# A two-helix minibinder against a fungal membrane protein

The target was an integral membrane protein from the fungal order Mytilinidiales, possibly a single domain of a longer chain.

Target sequence: MAAPNKILLSAAALHTLLSAAHTASGLTMFKDPAFARLPAILTKRVQAGWFEGSVFFAMLGLINYRWAHSGLADSTELGVAGLISLVCFGAGGWYAKSGDKAGGVLLTFAGLLQGVGVRSVL

Starting design: DERKEIKELLRKIQPFVDFHIFVLRVIIRHIERSLERLERNGGNPGDERKIAFDKLLLILMRAELAIFEEEAEEIEERLNQ

Predicted starting complex, target first:
Amino acid sequence: MAAPNKILLSAAALHTLLSAAHTASGLTMFKDPAFARLPAILTKRVQAGWFEGSVFFAMLGLINYRWAHSGLADSTELGVAGLISLVCFGAGGWYAKSGDKAGGVLLTFAGLLQGVGVRSVL
Amino acid sequence: DERKEIKELLRKIQPFVDFHIFVLRVIIRHIERSLERLERNGGNPGDERKIAFDKLLLILMRAELAIFEEEAEEIEERLNQ
């Protein structure tokens, strides 16, 4: 078997680290007393969405890891790679415009690694 | 005092934003050259996926570059006030 693609391994590592950082950020962010002023159902929905995002990054870590070893199997997986790029660049742009420039840079860089890595194994 | 703290934060962030813009420009140029070669060579069955993905990346990365160039201009303006 050929050596795994290093760009996709880096993307896998970065997305896995993003999952952990996103989880830690959520645990801190939801301690803000401003959440006590919201109806409980809205707070719970926001929490669920936030930690679903953490799972999403973990899934990206796993799929980039598999792609690093095996490449993309078919056009369906290419479609998944395109959607990942859309999410990373879309969320990165959103964070940058919303004032979280560091988050924007980090998400866009994750998207760059994944996009370049996928292209390199096509 | 708050204004001074914001300027210090912007000075710390500015080189990361500038480096990110540089990286975006380098990769966009690389993809542009790759796409030019692929379209010149035309018709190869394996190239259709590469061309489609290069076009998607260019659209997304050019949009992202525009966003960060605007943010970099804003940082520069606030640091010079």

The starting design was an 81-residue minibinder of two helices joined by a short loop. It had no reliable placement on the target, so none of its side chains could be assigned a partner. All structures and binding outcomes described here were predicted by computer, and none was measured. Each step applied its edits to the best design so far, and every edit refers to a binder residue.

1. The L60I/E70K mutant showed diminished predicted binding. Both edits lay in the second helix, where one moved a side-chain branch closer to the backbone and the other reversed a charge. Neither version settled convincingly on the target, so contacts offered no explanation. The starting design was kept.

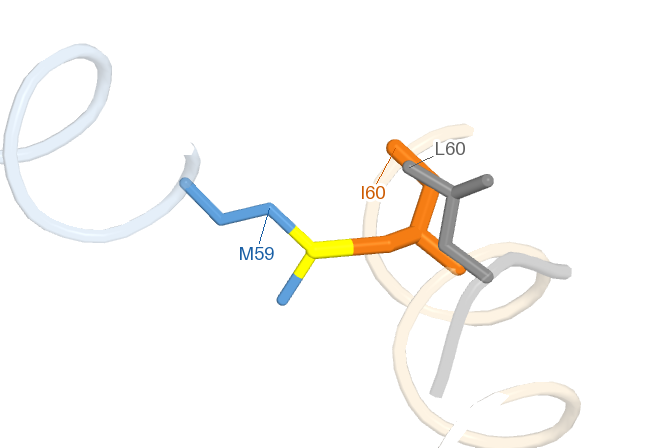
L60I near target M59, with the old binder laid onto the new pose; in the close-ups the old side chain is gray, the new one orange and the target's residues blue. The close-ups each come from a single predicted structure, whose polar contacts are dashed; the description keeps to bonds found in a majority of the models.

2. With S34K/E64P in place, the binder was predicted to bind the target less well. The first helix gained a positive charge and the second a proline, which lacks the amide hydrogen needed for helical hydrogen bonding. That may have disturbed the helix, but the pose remained uncertain. The edits were dropped.

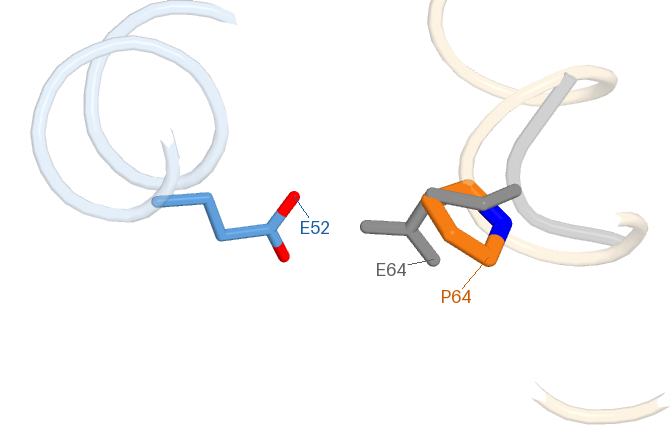
E64P near target E52, with the old binder laid onto the new pose.

3. When F53L/L57F/E64F/E70D was made, modelled recognition of the target deteriorated. These edits redistributed aromatic bulk along the second helix and shortened an acidic side chain. No dependable interface emerged from which to judge them separately, and none was retained.

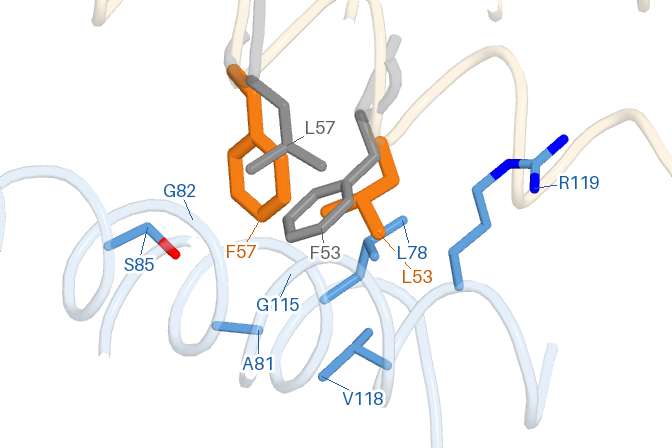
F53L and L57F with target L78, A81, G82, S85, G115, V118 and R119.

4. For mutant E64R/E74D, computed binding was diminished. One glutamate of the second helix became basic, and another became a shorter acid. With the binder's position still unresolved, the loss could not be traced to a contact, and the starting design stayed.

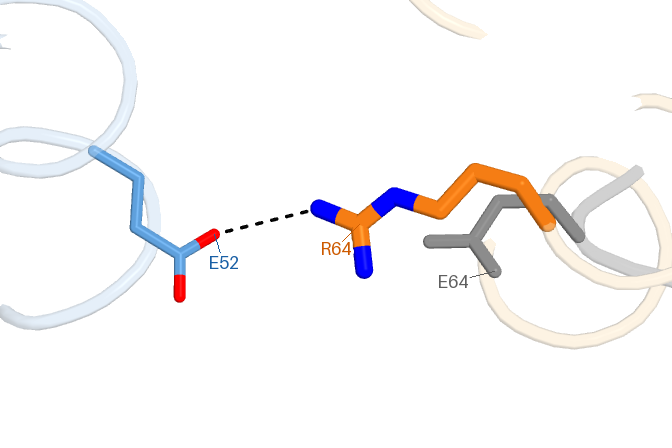
E64R near target E52, with the old binder laid onto the new pose.

5. Carrying L56Q, the binder was expected to bind more weakly. A polar amide replaced a leucine in the second helix. The loss of hydrophobic surface might have mattered, although there was no trustworthy pose to show how. Leucine was kept.

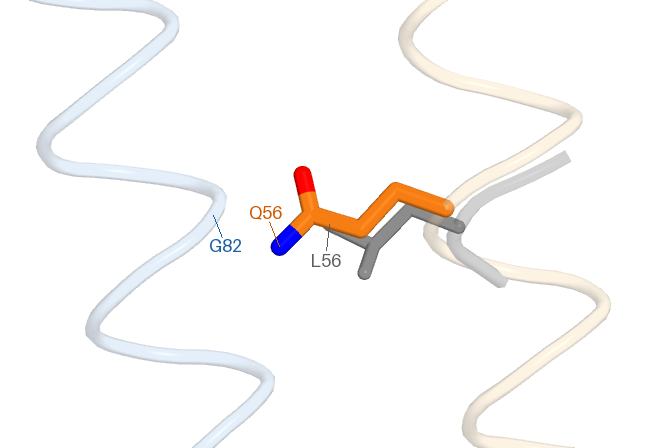
L56Q with target G82.

6. Once H20W/L24Y/R49V/I75D was introduced, predicted recognition declined. The first helix received large aromatic rings, while the second lost an arginine and traded an isoleucine for an acid. The binder still found no definite site, leaving the cause unknown, and the set was discarded.

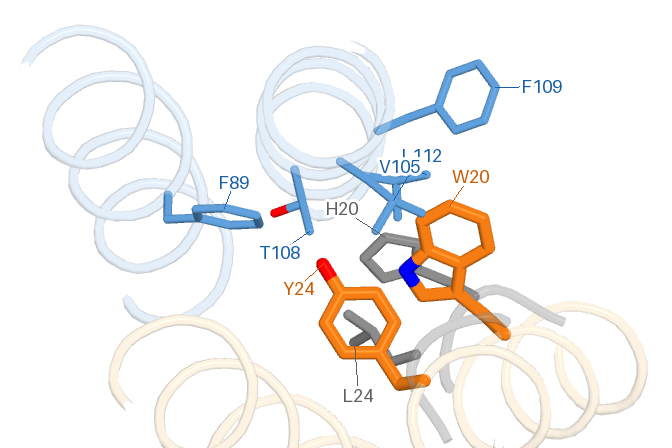
H20W and L24Y with target F89, V105, T108, F109 and L112.

7. The L24F/E71W mutant had reduced binding in the model. Each helix gained an aromatic side chain, yet the added nonpolar surface produced no credible docking and hence no contacts to interpret. The starting design remained the best design so far.

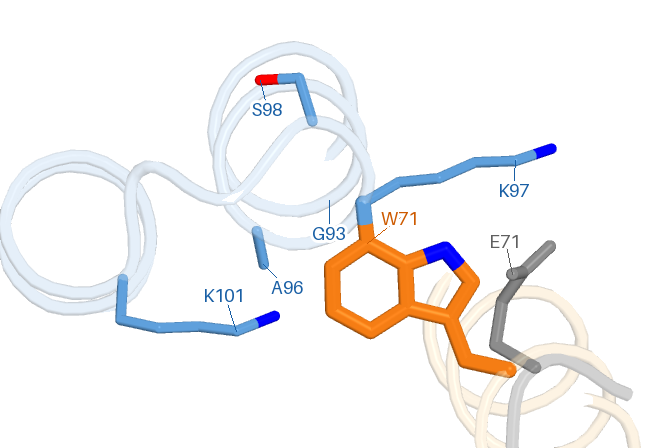
E71W near target G93, A96, K97, S98 and K101, with the old binder laid onto the new pose.

8. With H20F/I31F in place, the binder was predicted to bind far better, and it took up a well-defined pose. On its first helix, F20 lay against target V105, T108, F109 and L112, while F31 met target V116 and R119. Phenylalanine plausibly suited this largely nonpolar stretch, since it is easier to bury than histidine and offers a broader face than isoleucine. The credit could not be divided between the edits, and both were carried forward.

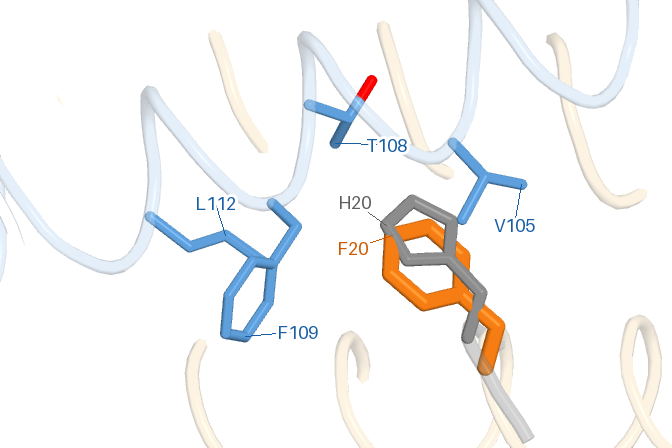
H20F with target V105, T108, F109 and L112.

9. When V17I/S34L/L56F/I75L was made, computed recognition improved. In the first helix, I17 reached target K101 where valine had had no steady partner, and L34 exchanged serine's hydrogen bond to target R119 for nonpolar contact. In the second, F56 covered target G82 as leucine had, while L75 gave up isoleucine's contact with K101. Binder L57 gained target F89, but binder F53 left target A81 and binder E71 no longer nestled against K101. Better coverage of the exposed glycine and of the lysine and arginine stems may have helped, though no edit was isolated. This became the best design so far.

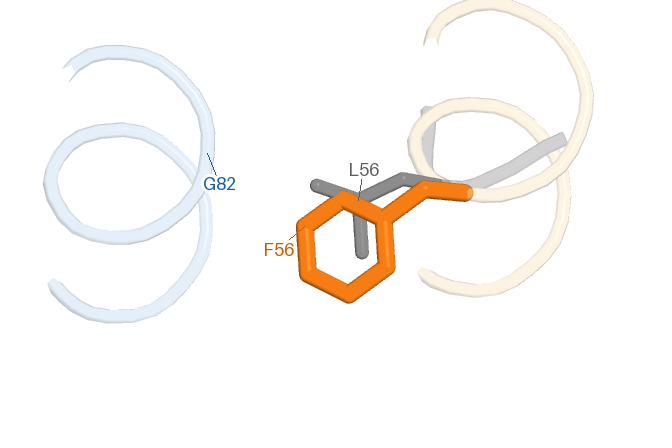
L56F with target G82.

10. For mutant F16V/L24W/R49F/F53W, predicted binding was greatly diminished. V16 lost phenylalanine's contact with target V105, but the other edits spread further. W24 added target F89 and T108, F49 added S75, and W53 added A81, G82 and a hydrogen bond to the G115 backbone. Meanwhile binder F20 lost target F109 and L112, and binder M61 lost target F89. The larger rings may have displaced well-fitted neighbors, and the set was dropped.

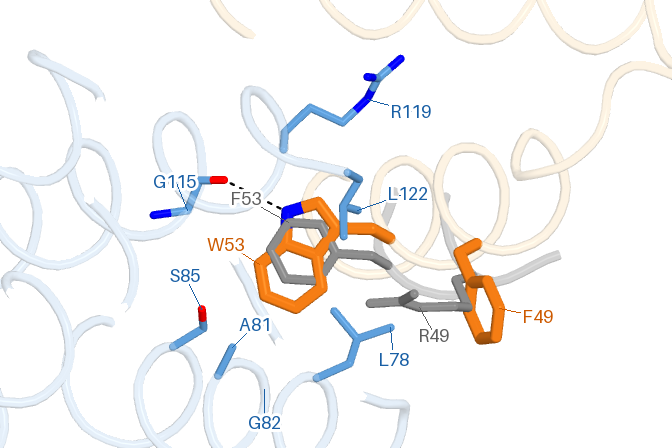
F53W and R49F with target L78, A81, G82, S85, G115, R119 and L122.

11. Carrying R49K/F53Y/L60F/E64R, the binder was expected to bind much less well. K49 and F60 kept their predecessors' partners, and Y53 added a hydrogen bond to the backbone of target G115. R64 kept glutamate's hydrogen bond to target T108 but lost the one to the G93 backbone. Elsewhere, binder F20 slipped from target T108 and L112, and binder F68 from target A96. Extra bulk along the second helix may have unseated these rings. None of the edits was kept.

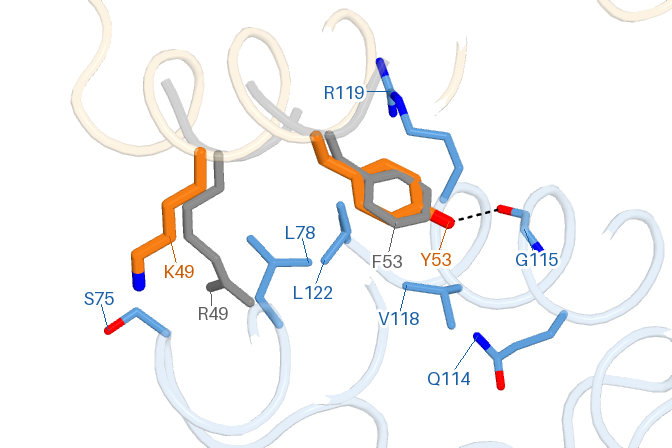
F53Y and R49K with target S75, L78, Q114, G115, V118, R119 and L122.

12. Once F16L/L24E/E64S/E71Q was introduced, modelled recognition continued about unaltered. L16 lost target V105, while E24 still met target L112. S64 only grazed target F89 and T108, without glutamate's hydrogen bonds, and Q71 replaced the salt bridge to target K101 with a hydrogen bond. Binder I27 gained target V116. The surrendered interactions thus appeared dispensable, unless the changes offset one another. The best design so far was unchanged.

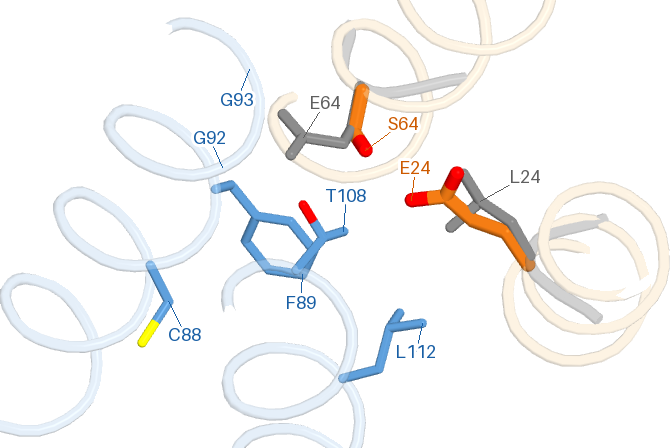
E64S and L24E with target C88, F89, G92, G93, T108 and L112.

13. The F68Y mutant roughly preserved predicted binding. The ring, in the second helix, stayed against target A96, V105 and T108, and the tyrosine formed hydrogen bonds to T108 and the backbone of G104 and V105. Binder L57 lost target F89. The new bonds may only have repaid the cost of taking a hydroxyl out of water. Phenylalanine was retained.

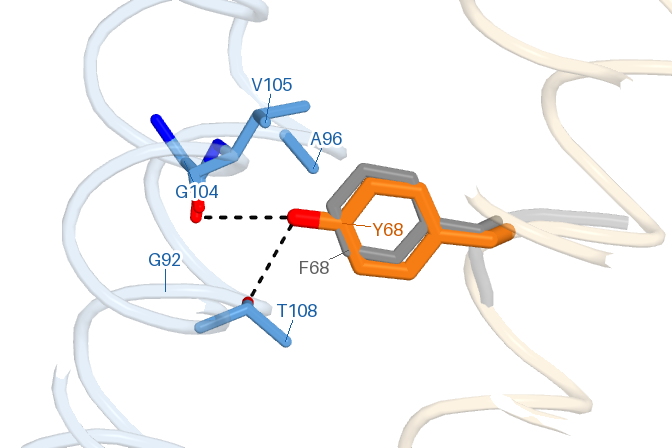
F68Y with target G92, A96, G104, V105 and T108.

14. With I17Q in place, the binder was computed to bind about as well as before. Glutamine merely brushed target K101, against which isoleucine had rested, while binder F20 lost target L112 and binder L57 lost target F89. Position 17 therefore seemed peripheral, accepting either polar or nonpolar chemistry. The edit was not adopted.

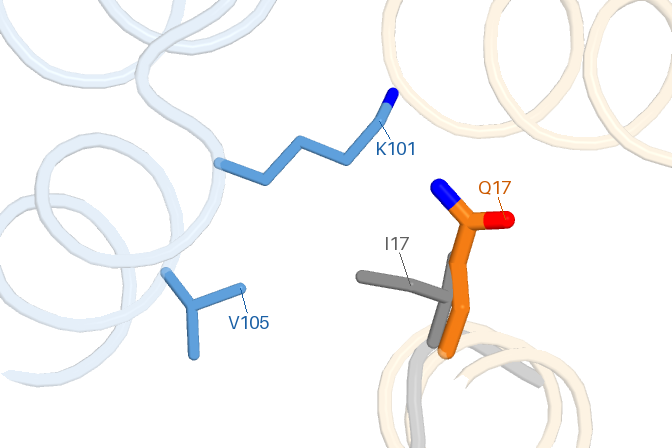
I17Q with target K101 and V105.

15. When L24I was made, predicted recognition improved. Leucine had pressed against target L112, whereas isoleucine made only glancing contact with T108 and L112, and binder L57 lost target F89. The contacts did not explain the gain. A more compact side chain one turn from binder F20 may have let the helix sit more comfortably, which would agree with the poorer results of the sets that put rings here. This became the best design so far.

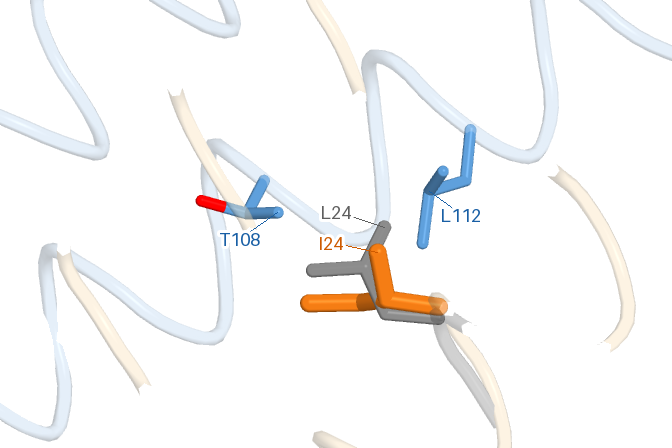
L24I with target T108 and L112.

16. For mutant R49K, computed binding was essentially preserved. Near the start of the second helix, lysine kept arginine's contact with target L78 and also reached S75. Either residue apparently supplied an adequate hydrocarbon stem, which suggested that the loss in step 11 arose from the accompanying edits. Arginine stayed.

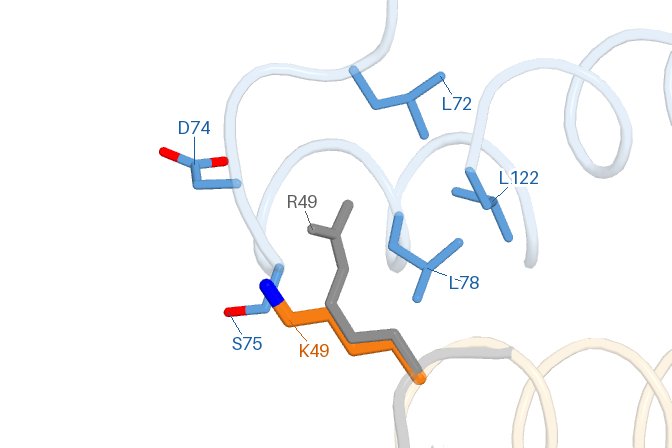
R49K with target L72, D74, S75, L78 and L122.

17. Carrying L57Q/E71I, the binder was expected to bind about the same. Q57 traded leucine's contact with target G115 for a hydrogen bond to target S85. I71 lay against target A96 and K101 without the former salt bridge, again suggesting that this charge pair was optional. Binder F53 and F56 gained target A81 and L86 respectively, while binder F53 and F68 lost target G115 and G104. The exchanges seemed to balance, and neither edit was kept.

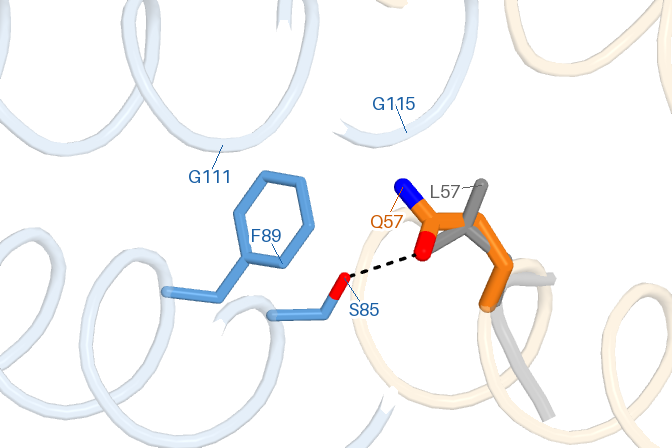
L57Q with target S85, F89, G111 and G115.

18. Once F20Y/F31L/R49L/M61N was introduced, modelled recognition deteriorated sharply, and the binder no longer held a dependable pose. The edits added a hydroxyl to the ring facing target V105, T108, F109 and L112, and removed the ring beside V116 and R119. They also shortened the side chain at target L78 and put an amide where methionine had met F89 and L112. Damage to the nonpolar core was a likely cause, though no single edit could be blamed. All were discarded.

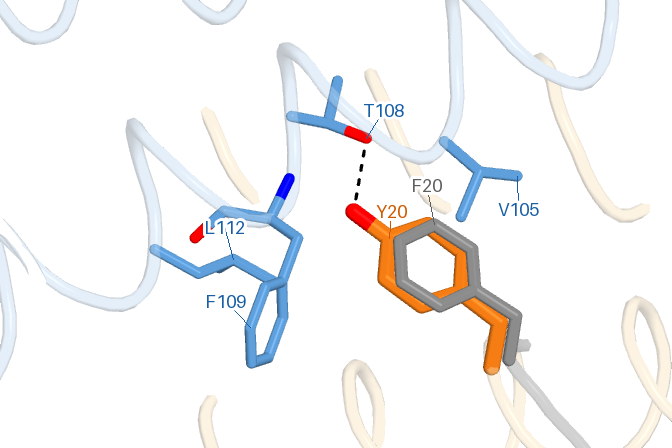
F20Y with target V105, T108, F109 and L112.

19. The L34D/R49L/F53Y/E64K mutant had greatly diminished predicted binding. D34 replaced nonpolar contact with a salt bridge to target R119, but binder R37 came close to that like charge and binder D54 lost its packing there. L49 added target S75. Y53 hydrogen-bonded to the backbone of target G115 while losing L122, and K64 exchanged glutamate's hydrogen bonds for one to the F89 backbone. Binder I67 and F68 left target G93 and A96. The new polar bonds apparently failed to repay the disrupted fit, and the set was dropped.

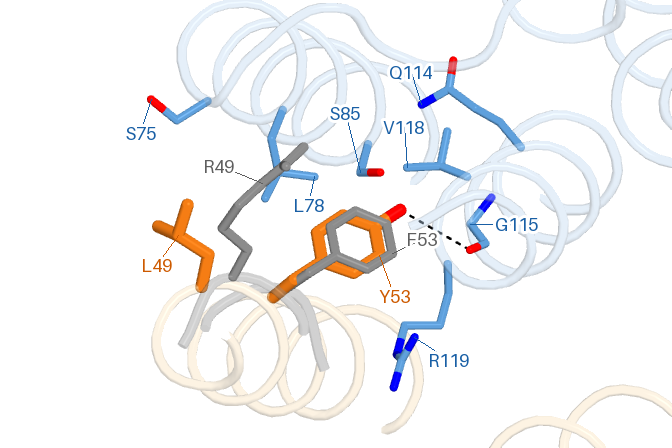
F53Y and R49L with target S75, L78, S85, Q114, G115, V118 and R119.

The best design overall came from step 15 and carried V17I/H20F/L24I/I31F/S34L/L56F/I75L. It had a confidently modelled interface and was predicted to bind far better than the starting design.

Final design: DERKEIKELLRKIQPFIDFFIFVIRVIIRHFERLLERLERNGGNPGDERKIAFDKFLLILMRAELAIFEEEAEELEERLNQ

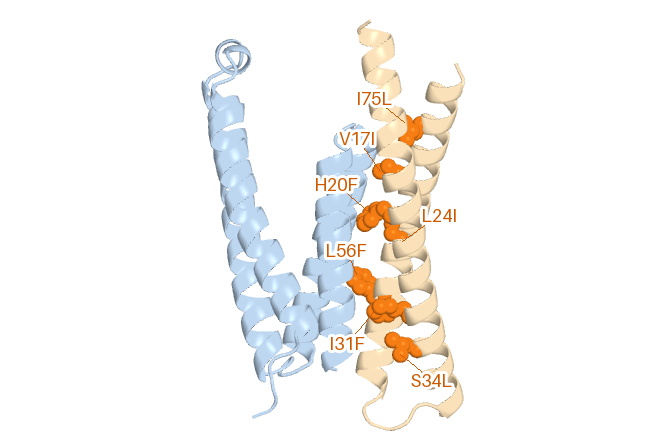
The whole final complex, with the target pale blue, the binder pale orange and the side chains that differ from the start as orange spheres.

The predictions favored a largely nonpolar binder face laid across the target's helices. On the binder's first helix, they favored phenylalanine at 20, against target V105, T108, F109 and L112, together with phenylalanine at 31, against target V116 and R119. Between them, isoleucine was preferred to leucine at 24. On the second helix, binder F53 spanned target L78, G115, V118, R119 and L122, and binder F56 covered G82. Binder L60 and M61 flanked target F89, while position 68 accepted phenylalanine or tyrosine beside target A96, V105 and T108.

Polar interactions appeared more negotiable. Binder D54 and E71 formed salt bridges with target R119 and K101, but designs with an uncharged residue at 71 could fare as well. So could designs with glutamine at 17 or 57, lysine at 49 or serine at 64.

The predictions disfavored sets that put an aromatic ring at 24, tyrosine or tryptophan at 53, or a long basic side chain at 64, as well as the set that altered both F20 and F31. Those warnings came from combined edits and remained tentative for any one position. Overall, the modelled target favored well-fitted hydrophobic side chains, and extra bulk or hydrogen bonds were no assurance of stronger predicted binding.